# Nanobody mutations at the interface with nascent polypeptide-associated complex protein

The target was nascent polypeptide-associated complex protein from Thermoprotei.

Target sequence: MMRLNREQRRMLERMGLVFKPIEGVQEVQIKLAGKTIIIRSPEVQVLEIKGGGKIYYVTGVEEEVPGEQQPQQLEISQEDIDLVVLRTGASPEEAKRALIESGGDIAKAILSLSQRKR

Starting nanobody, numbered sequentially like the target: EVKLVESGGGLVQPGGSLRLSCAASGSTSDLLIMGWYRQTPGKQRDLVADILSQTYTNYGDSVKGRFTISRDNTKNTVYLQMNSLKPEDTAVYYCYGFTYFLSLYWGQGTQVTVSS

Binding was never measured; every structure and effect described here came from a predictive model.

## CDR2 and CDR3 at the target helix

Against the target, the nanobody with glutamate in place of Asp50 (CDR2) and phenylalanine in place of Leu102 (CDR3) was predicted to perform far better than the starting design, which had no reliable bound pose. Glu50 formed a salt bridge with target Arg14 and lay against Met15. Phe102 nestled among target Met2, Leu4, Gln8, Leu12, Phe19 and Tyr57, with a backbone hydrogen bond to Gln8. The longer acid plausibly reached the arginine more easily, while the ring filled a largely hydrophobic pocket. This mutant became the reference.

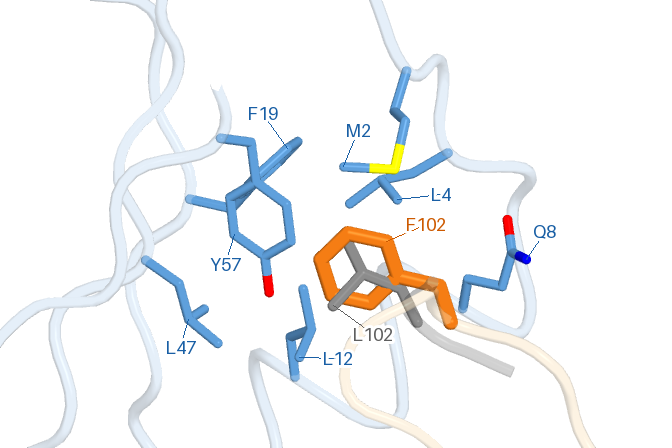
Phenylalanine (orange) in place of Leu102 (gray), with target residues in blue, including Met2, Leu4, Leu12 and Phe19. The close-ups each come from a single predicted structure, whose polar contacts are dashed; the text goes by what most predictions agree on, which may be fewer bonds.

Given valine in place of Ile33 (CDR1) and lysine in place of Phe98 (CDR3), the binder's predicted hold loosened greatly, and no dependable pose remained. In the reference, Ile33 touched target Met15, and Phe98 covered Gln8, Met11 and Leu12 on the same helix. Valine offered less reach, and lysine probably brought an unpaired charge to a mostly nonpolar surface.

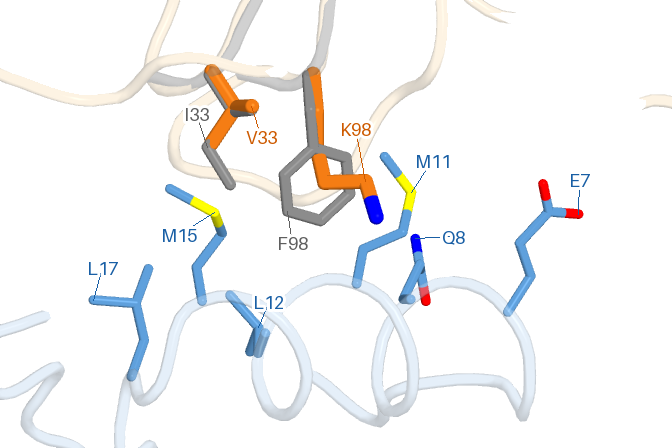
Lysine at 98 and valine at 33, overlaid on the reference pose near target Gln8, Met11, Leu12 and Met15.

With proline in place of Glu50, serine in place of Ile51 (CDR2) and asparagine in place of Phe98, predicted binding was sharply reduced. The model could not place this mutant with confidence. Proline could not form the salt bridge to target Arg14, and asparagine offered little to cover the helix. Ile51 had only grazed target Met15, so little direct contact was at stake there.

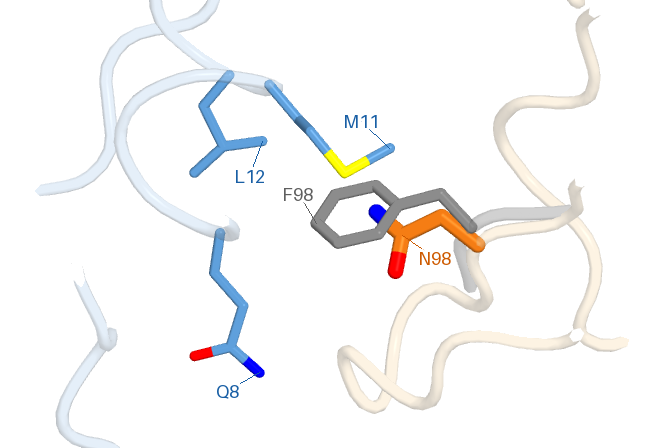
Asparagine in place of Phe98, overlaid on the reference pose beside target Gln8, Met11 and Leu12.

## The aromatic residues of CDR3

The computed consequence of histidine in place of Phe98 and valine in place of Tyr100 was much weaker binding, without a settled pose. Tyr100 had rested on Ile55 in a target strand and made a backbone hydrogen bond to Tyr57. Both replacements were smaller, and histidine was more polar, so nonpolar packing may have suffered on helix and strand together.

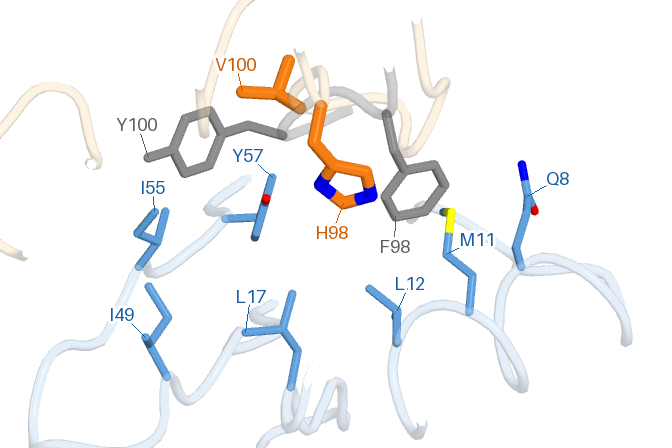
Histidine at 98 and valine at 100, with target Met11, Leu12, Ile55 and Tyr57.

The model suggested that tryptophan in place of Tyr96, threonine in place of Phe98 and methionine in place of Phe102 severely hindered recognition. No trustworthy complex emerged. Tyr96 had joined Phe98 on target Met11, so the mutant altered that packing as well as the pocket around Phe102. Methionine, though hydrophobic, lacked the flat, rigid shape of the ring it replaced.

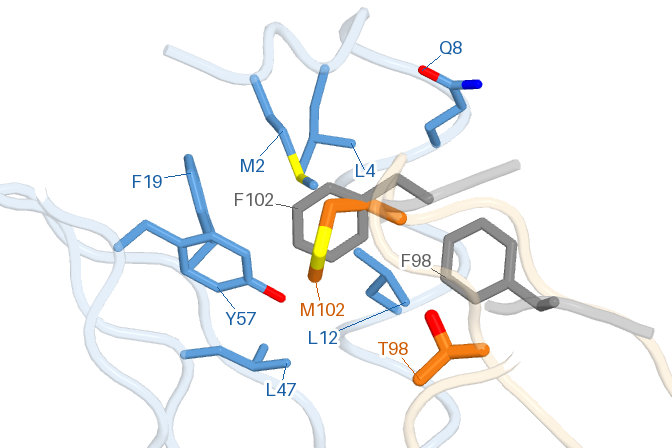
Methionine at 102 and threonine at 98, with target Met2, Leu4, Gln8, Leu12 and Phe19.

Within CDR3, tryptophan in place of Tyr96, isoleucine in place of Tyr100 and leucine in place of Phe102 disfavored binding in the prediction. The pose shifted, and Trp96 met target Met15 instead of Met11. Ile100 only brushed target Met2 and Tyr57, while Leu102 kept Met2, Leu4 and Phe19 but lost Gln8, Leu12 and Tyr57. Both backbone hydrogen bonds disappeared, as did the contacts of binder framework residues Tyr37 and Leu47 with target Arg14. The aliphatic replacements apparently anchored the loop less fully than the rings.

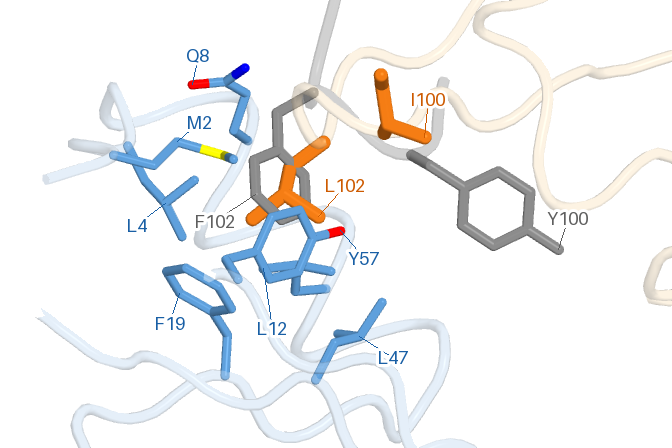
Leucine at 102 and isoleucine at 100, with target Met2, Leu4, Phe19 and Tyr57.

## The surface around target Arg14 and Met15

The mutant carrying valine in place of Ile33 and phenylalanine in place of Glu50 performed far worse than the reference in the model, which found no convincing pose. Both original residues had touched target Met15. A ring at 50 could in principle have done so too, but it offered no negative charge for target Arg14.

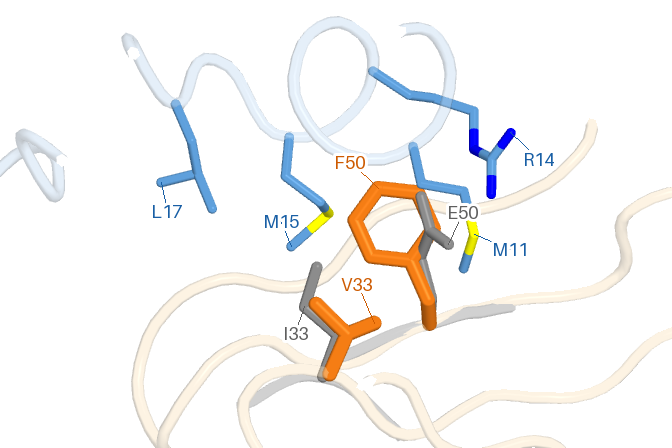
Phenylalanine at 50 and valine at 33, overlaid on the reference pose near target Arg14 and Met15.

When the binder had valine in place of Ile33, glutamine in place of Glu50 and leucine in place of Phe98, its grip was predicted to loosen. In an altered pose, neutral Gln50 hydrogen-bonded to the backbone of target Met15, and the salt bridge was gone. Val33 barely reached target Ile49, and Leu98 retained only Leu12. Binder Leu32 and Leu52 gained packing on the target strands, which apparently did not offset these losses or the broken framework contacts with Arg14.

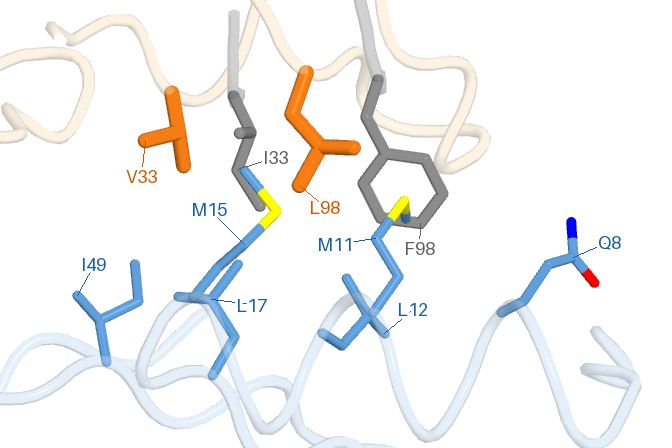
Leucine at 98 and valine at 33, with target Met11, Leu12, Met15 and Ile49.

With aspartate in place of Asn58 (CDR2) and tryptophan in place of Tyr96, binding was expected to be greatly reduced. Asn58 had lightly touched target Arg14 and Met15, whereas Asp58 lay against target Lys50 in a displaced pose. Trp96 again moved from target Met11 to Met15, and Glu50 lost its salt bridge. The bulkier ring may have pushed the binder out of register, or the new charge may have drawn it toward the lysine.

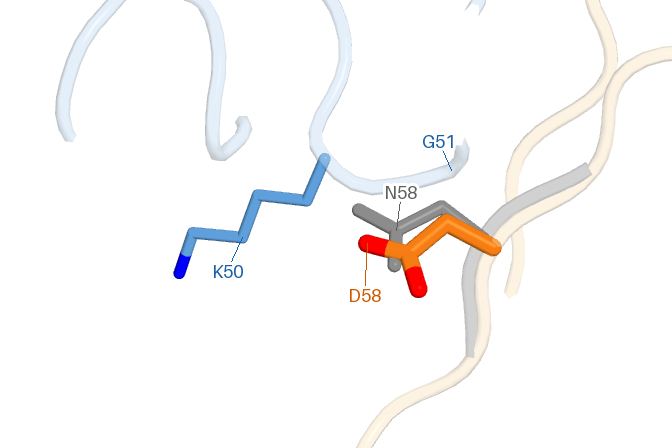
Aspartate in place of Asn58 near target Lys50 and Gly51, with the reference binder overlaid on the new pose.

For alanine in place of Leu52 (CDR2) and isoleucine in place of Leu104 (CDR3), the predicted result was weakened binding. Ile104 kept leucine's contact with target Met11, but Ala52 lost the glancing contacts with target Met15, Leu17 and Ile49. The binder moved, and Glu50 parted from target Arg14 and Met15. Leu52 may have helped set the orientation despite its light touch.

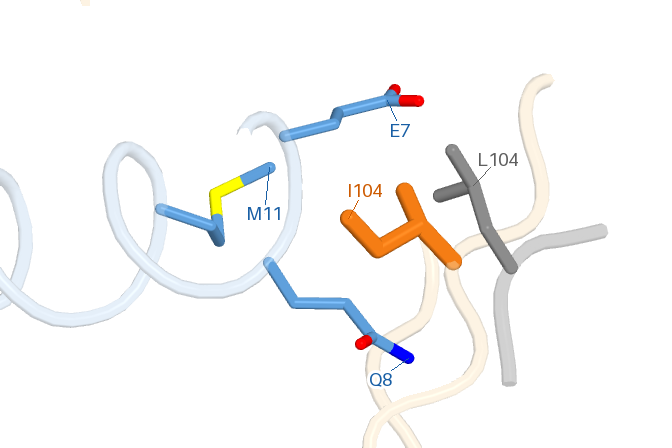
Isoleucine in place of Leu104 beside target Glu7, Gln8 and Met11.

## Between the target helix and strands

The model indicated that leucine in place of Ile51 and tyrosine in place of Phe98 strongly impaired recognition, leaving the pose uncertain. Both mutations were conservative, and the earlier contacts did not explain so large an effect. The added hydroxyl may have fitted poorly against target Met11 and Leu12, although an indirect effect of Leu51 remained possible.

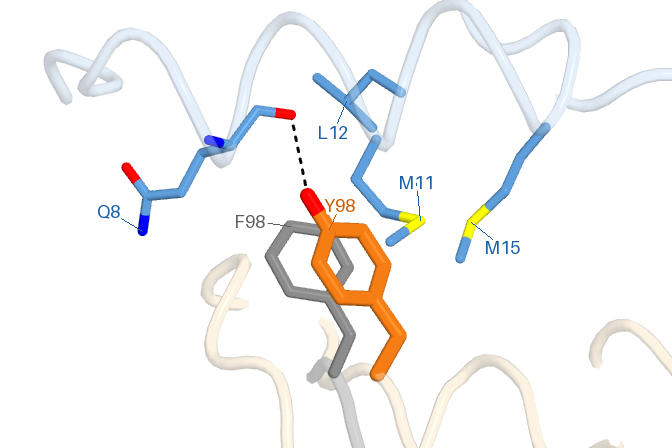
Tyrosine in place of Phe98, with target Gln8, Met11, Leu12 and Met15.

Tryptophan in place of Leu32 (CDR1), tyrosine in place of Ile51 and asparagine in place of Phe98 together disfavored modelled binding. Leu32 had skimmed target Leu17, Leu47 and Ile49, whereas Trp32 packed against these and Ile55. Tyr51 made no lasting contact, and Asn98 scarcely touched target Met11. The extra strand packing may explain why a pose survived, unlike with the earlier Asn98 mutant, but it seemingly could not replace coverage of the helix.

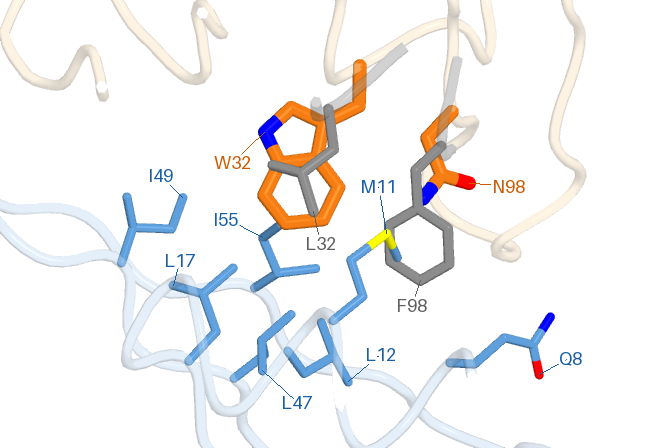
Tryptophan at 32 and asparagine at 98, with target Met11, Leu17, Leu47, Ile49 and Ile55.

Against the target, the mutant with aspartate in place of Glu50 and isoleucine in place of Phe98 was predicted to fare far worse than the reference. Like the starting design, which also had Asp50, it lacked a reliable pose. The shorter acid may have fallen short of target Arg14, and isoleucine, branched close to the backbone, may have fitted the helix poorly.

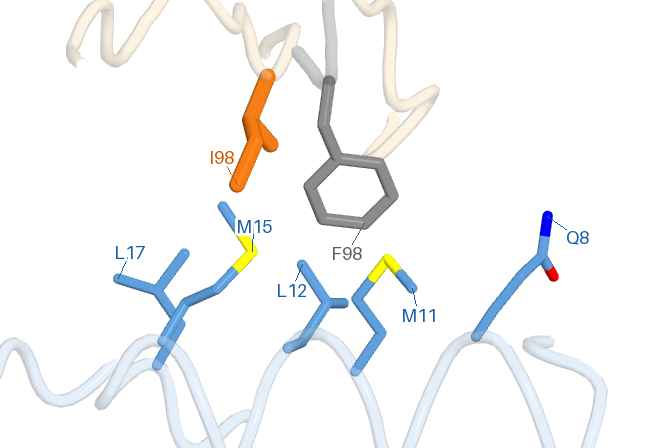
Isoleucine in place of Phe98, with target Gln8, Met11, Leu12 and Met15.

With isoleucine in place of both Leu32 and Leu52, and glutamine in place of Asn58, the computed hold slackened. In a shifted pose, Ile32 packed against target Ile55, Ile52 met Ile49, and Gln58 grazed Lys50. Target Arg14 lost its links to binder Tyr37, Leu47 and Glu50. Once more, added strand contact coincided with losses at the arginine, which probably mattered more.

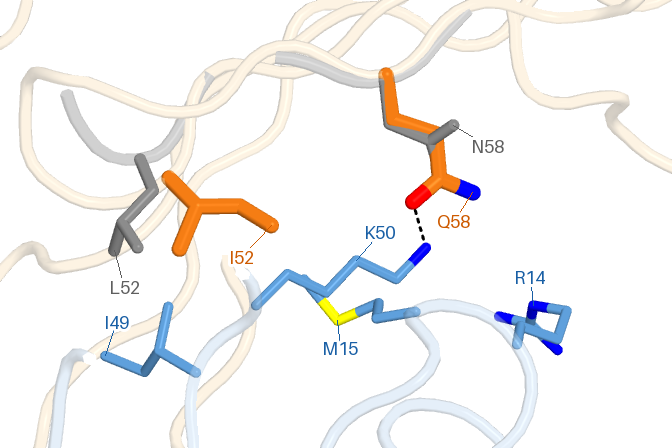
Glutamine at 58 and isoleucine at 52 near target Arg14, Met15, Ile49 and Lys50, with the reference binder overlaid on the new pose.

## The target loops and adjoining hydrophobic surface

With glycine in place of Thr55 and arginine in place of Tyr56 (both CDR2), plus phenylalanine in place of Tyr100, predicted binding was enhanced. Neither residue at 55 made steady contact. Tyr56 had lain against target Lys50 and Gly51 and hydrogen-bonded to the Lys50 backbone; Arg56 stayed against Lys50 but bonded to the Met15 backbone. Phe100 preserved the contacts with target Ile55 and Tyr57, suggesting that the hydroxyl was dispensable. Binder Gln54 gained packing on target Ile49, while Ile33 eased away from Met15. No single mutation could be credited, and all were kept in the new reference.

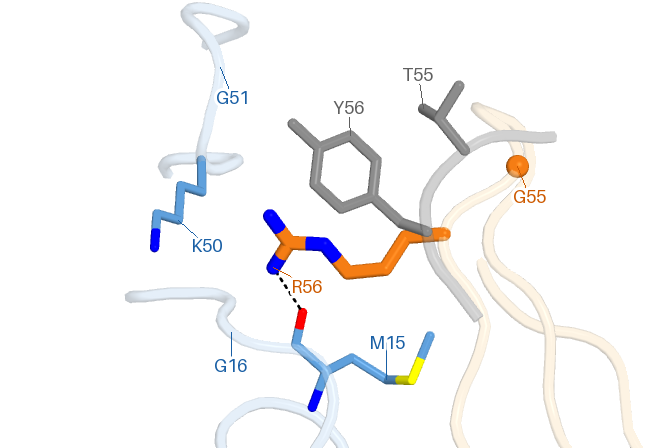
Arginine at 56 and glycine at 55, with target Met15, Gly16, Lys50 and Gly51.

Valine in place of Leu32 and asparagine in place of Phe102 led to a steep fall in predicted binding, with no credible pose. In the new reference, Leu32 rested on target Leu17, and Phe102 sat among Met2, Leu4, Leu12 and Phe19. Small, polar asparagine was probably a poor match for that pocket, and the shorter valine may have added to the loss.

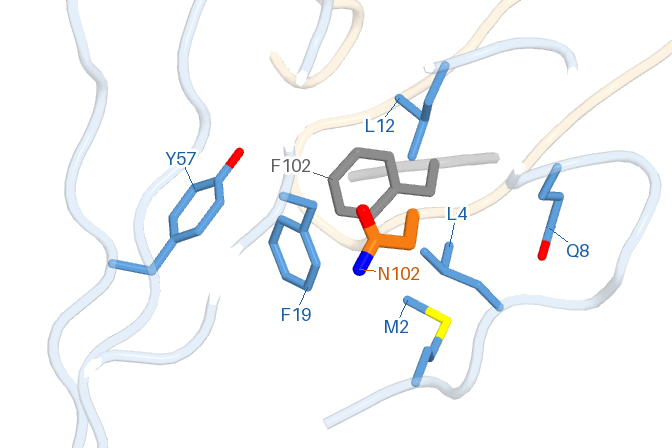
Asparagine in place of Phe102, with target Met2, Leu4, Leu12 and Phe19.

The model suggested that methionine in place of both Ile33 and Phe98 improved recognition. Ile33 had been only marginally in touch with target Met11 and Met15, whereas Met33 packed against both. Met98 kept target Gln8 and Met11 but gave up Leu12. Elsewhere, binder Leu32 gained target Leu47, and Phe101 gained target Met2 and Tyr57. The long, flexible, nonpolar chains may have molded jointly to the helix, so an aromatic ring at 98 was evidently not required. Both mutations were retained.

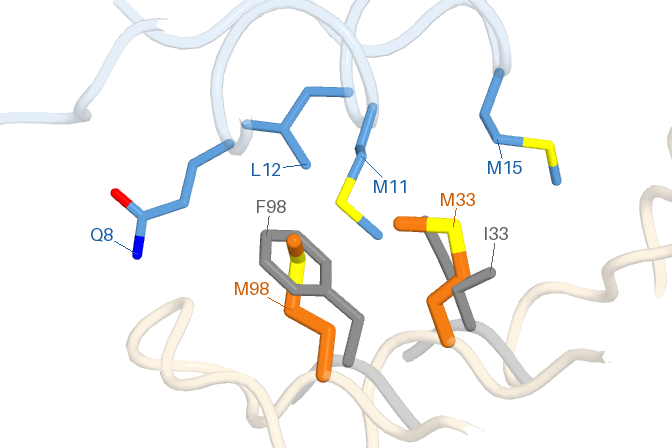
Methionine at 98 and 33, with target Gln8, Met11, Leu12 and Met15.

## What the target favored

The methionine mutant was the best design overall, with a confidently modelled interface and predicted binding far better than at the start. It carried Met33, Glu50, Gly55, Arg56, Met98, Phe100 and Phe102.

Final sequence: EVKLVESGGGLVQPGGSLRLSCAASGSTSDLLMMGWYRQTPGKQRDLVAEILSQGRTNYGDSVKGRFTISRDNTKNTVYLQMNSLKPEDTAVYYCYGMTFFFSLYWGQGTQVTVSS

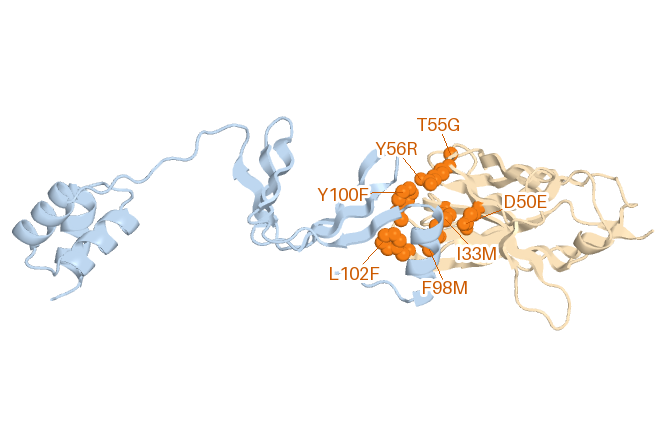
The final complex, with the target pale blue, the binder pale orange and side chains that differ from the start as orange spheres.

The predictions favored a largely hydrophobic interface with a charged anchor. Binder position 50 did best as glutamate, pairing with target Arg14 alongside framework Tyr37 and Leu47. Position 102 favored phenylalanine in the pocket around target Met2, Leu4, Leu12 and Phe19, and position 100 favored an aromatic ring on target Ile55, with a backbone hydrogen bond to Tyr57. Methionine at 33 and 98 suited the target helix, as did phenylalanine at 98, with Tyr96 and Leu104 also covering target Met11. Leucines at 32 and 52 met target Leu17, and Arg56 finally bonded to the backbone of target Lys50.

Because mutations always came in groups, these preferences were inferences. The predictions argued against shortening or neutralizing Glu50, polar or beta-branched residues at 98, nonaromatic residues at 100 or 102, valine at 33 and tryptophan at 96. They also disfavored gaining contact with the target strands at the cost of the hold on Arg14.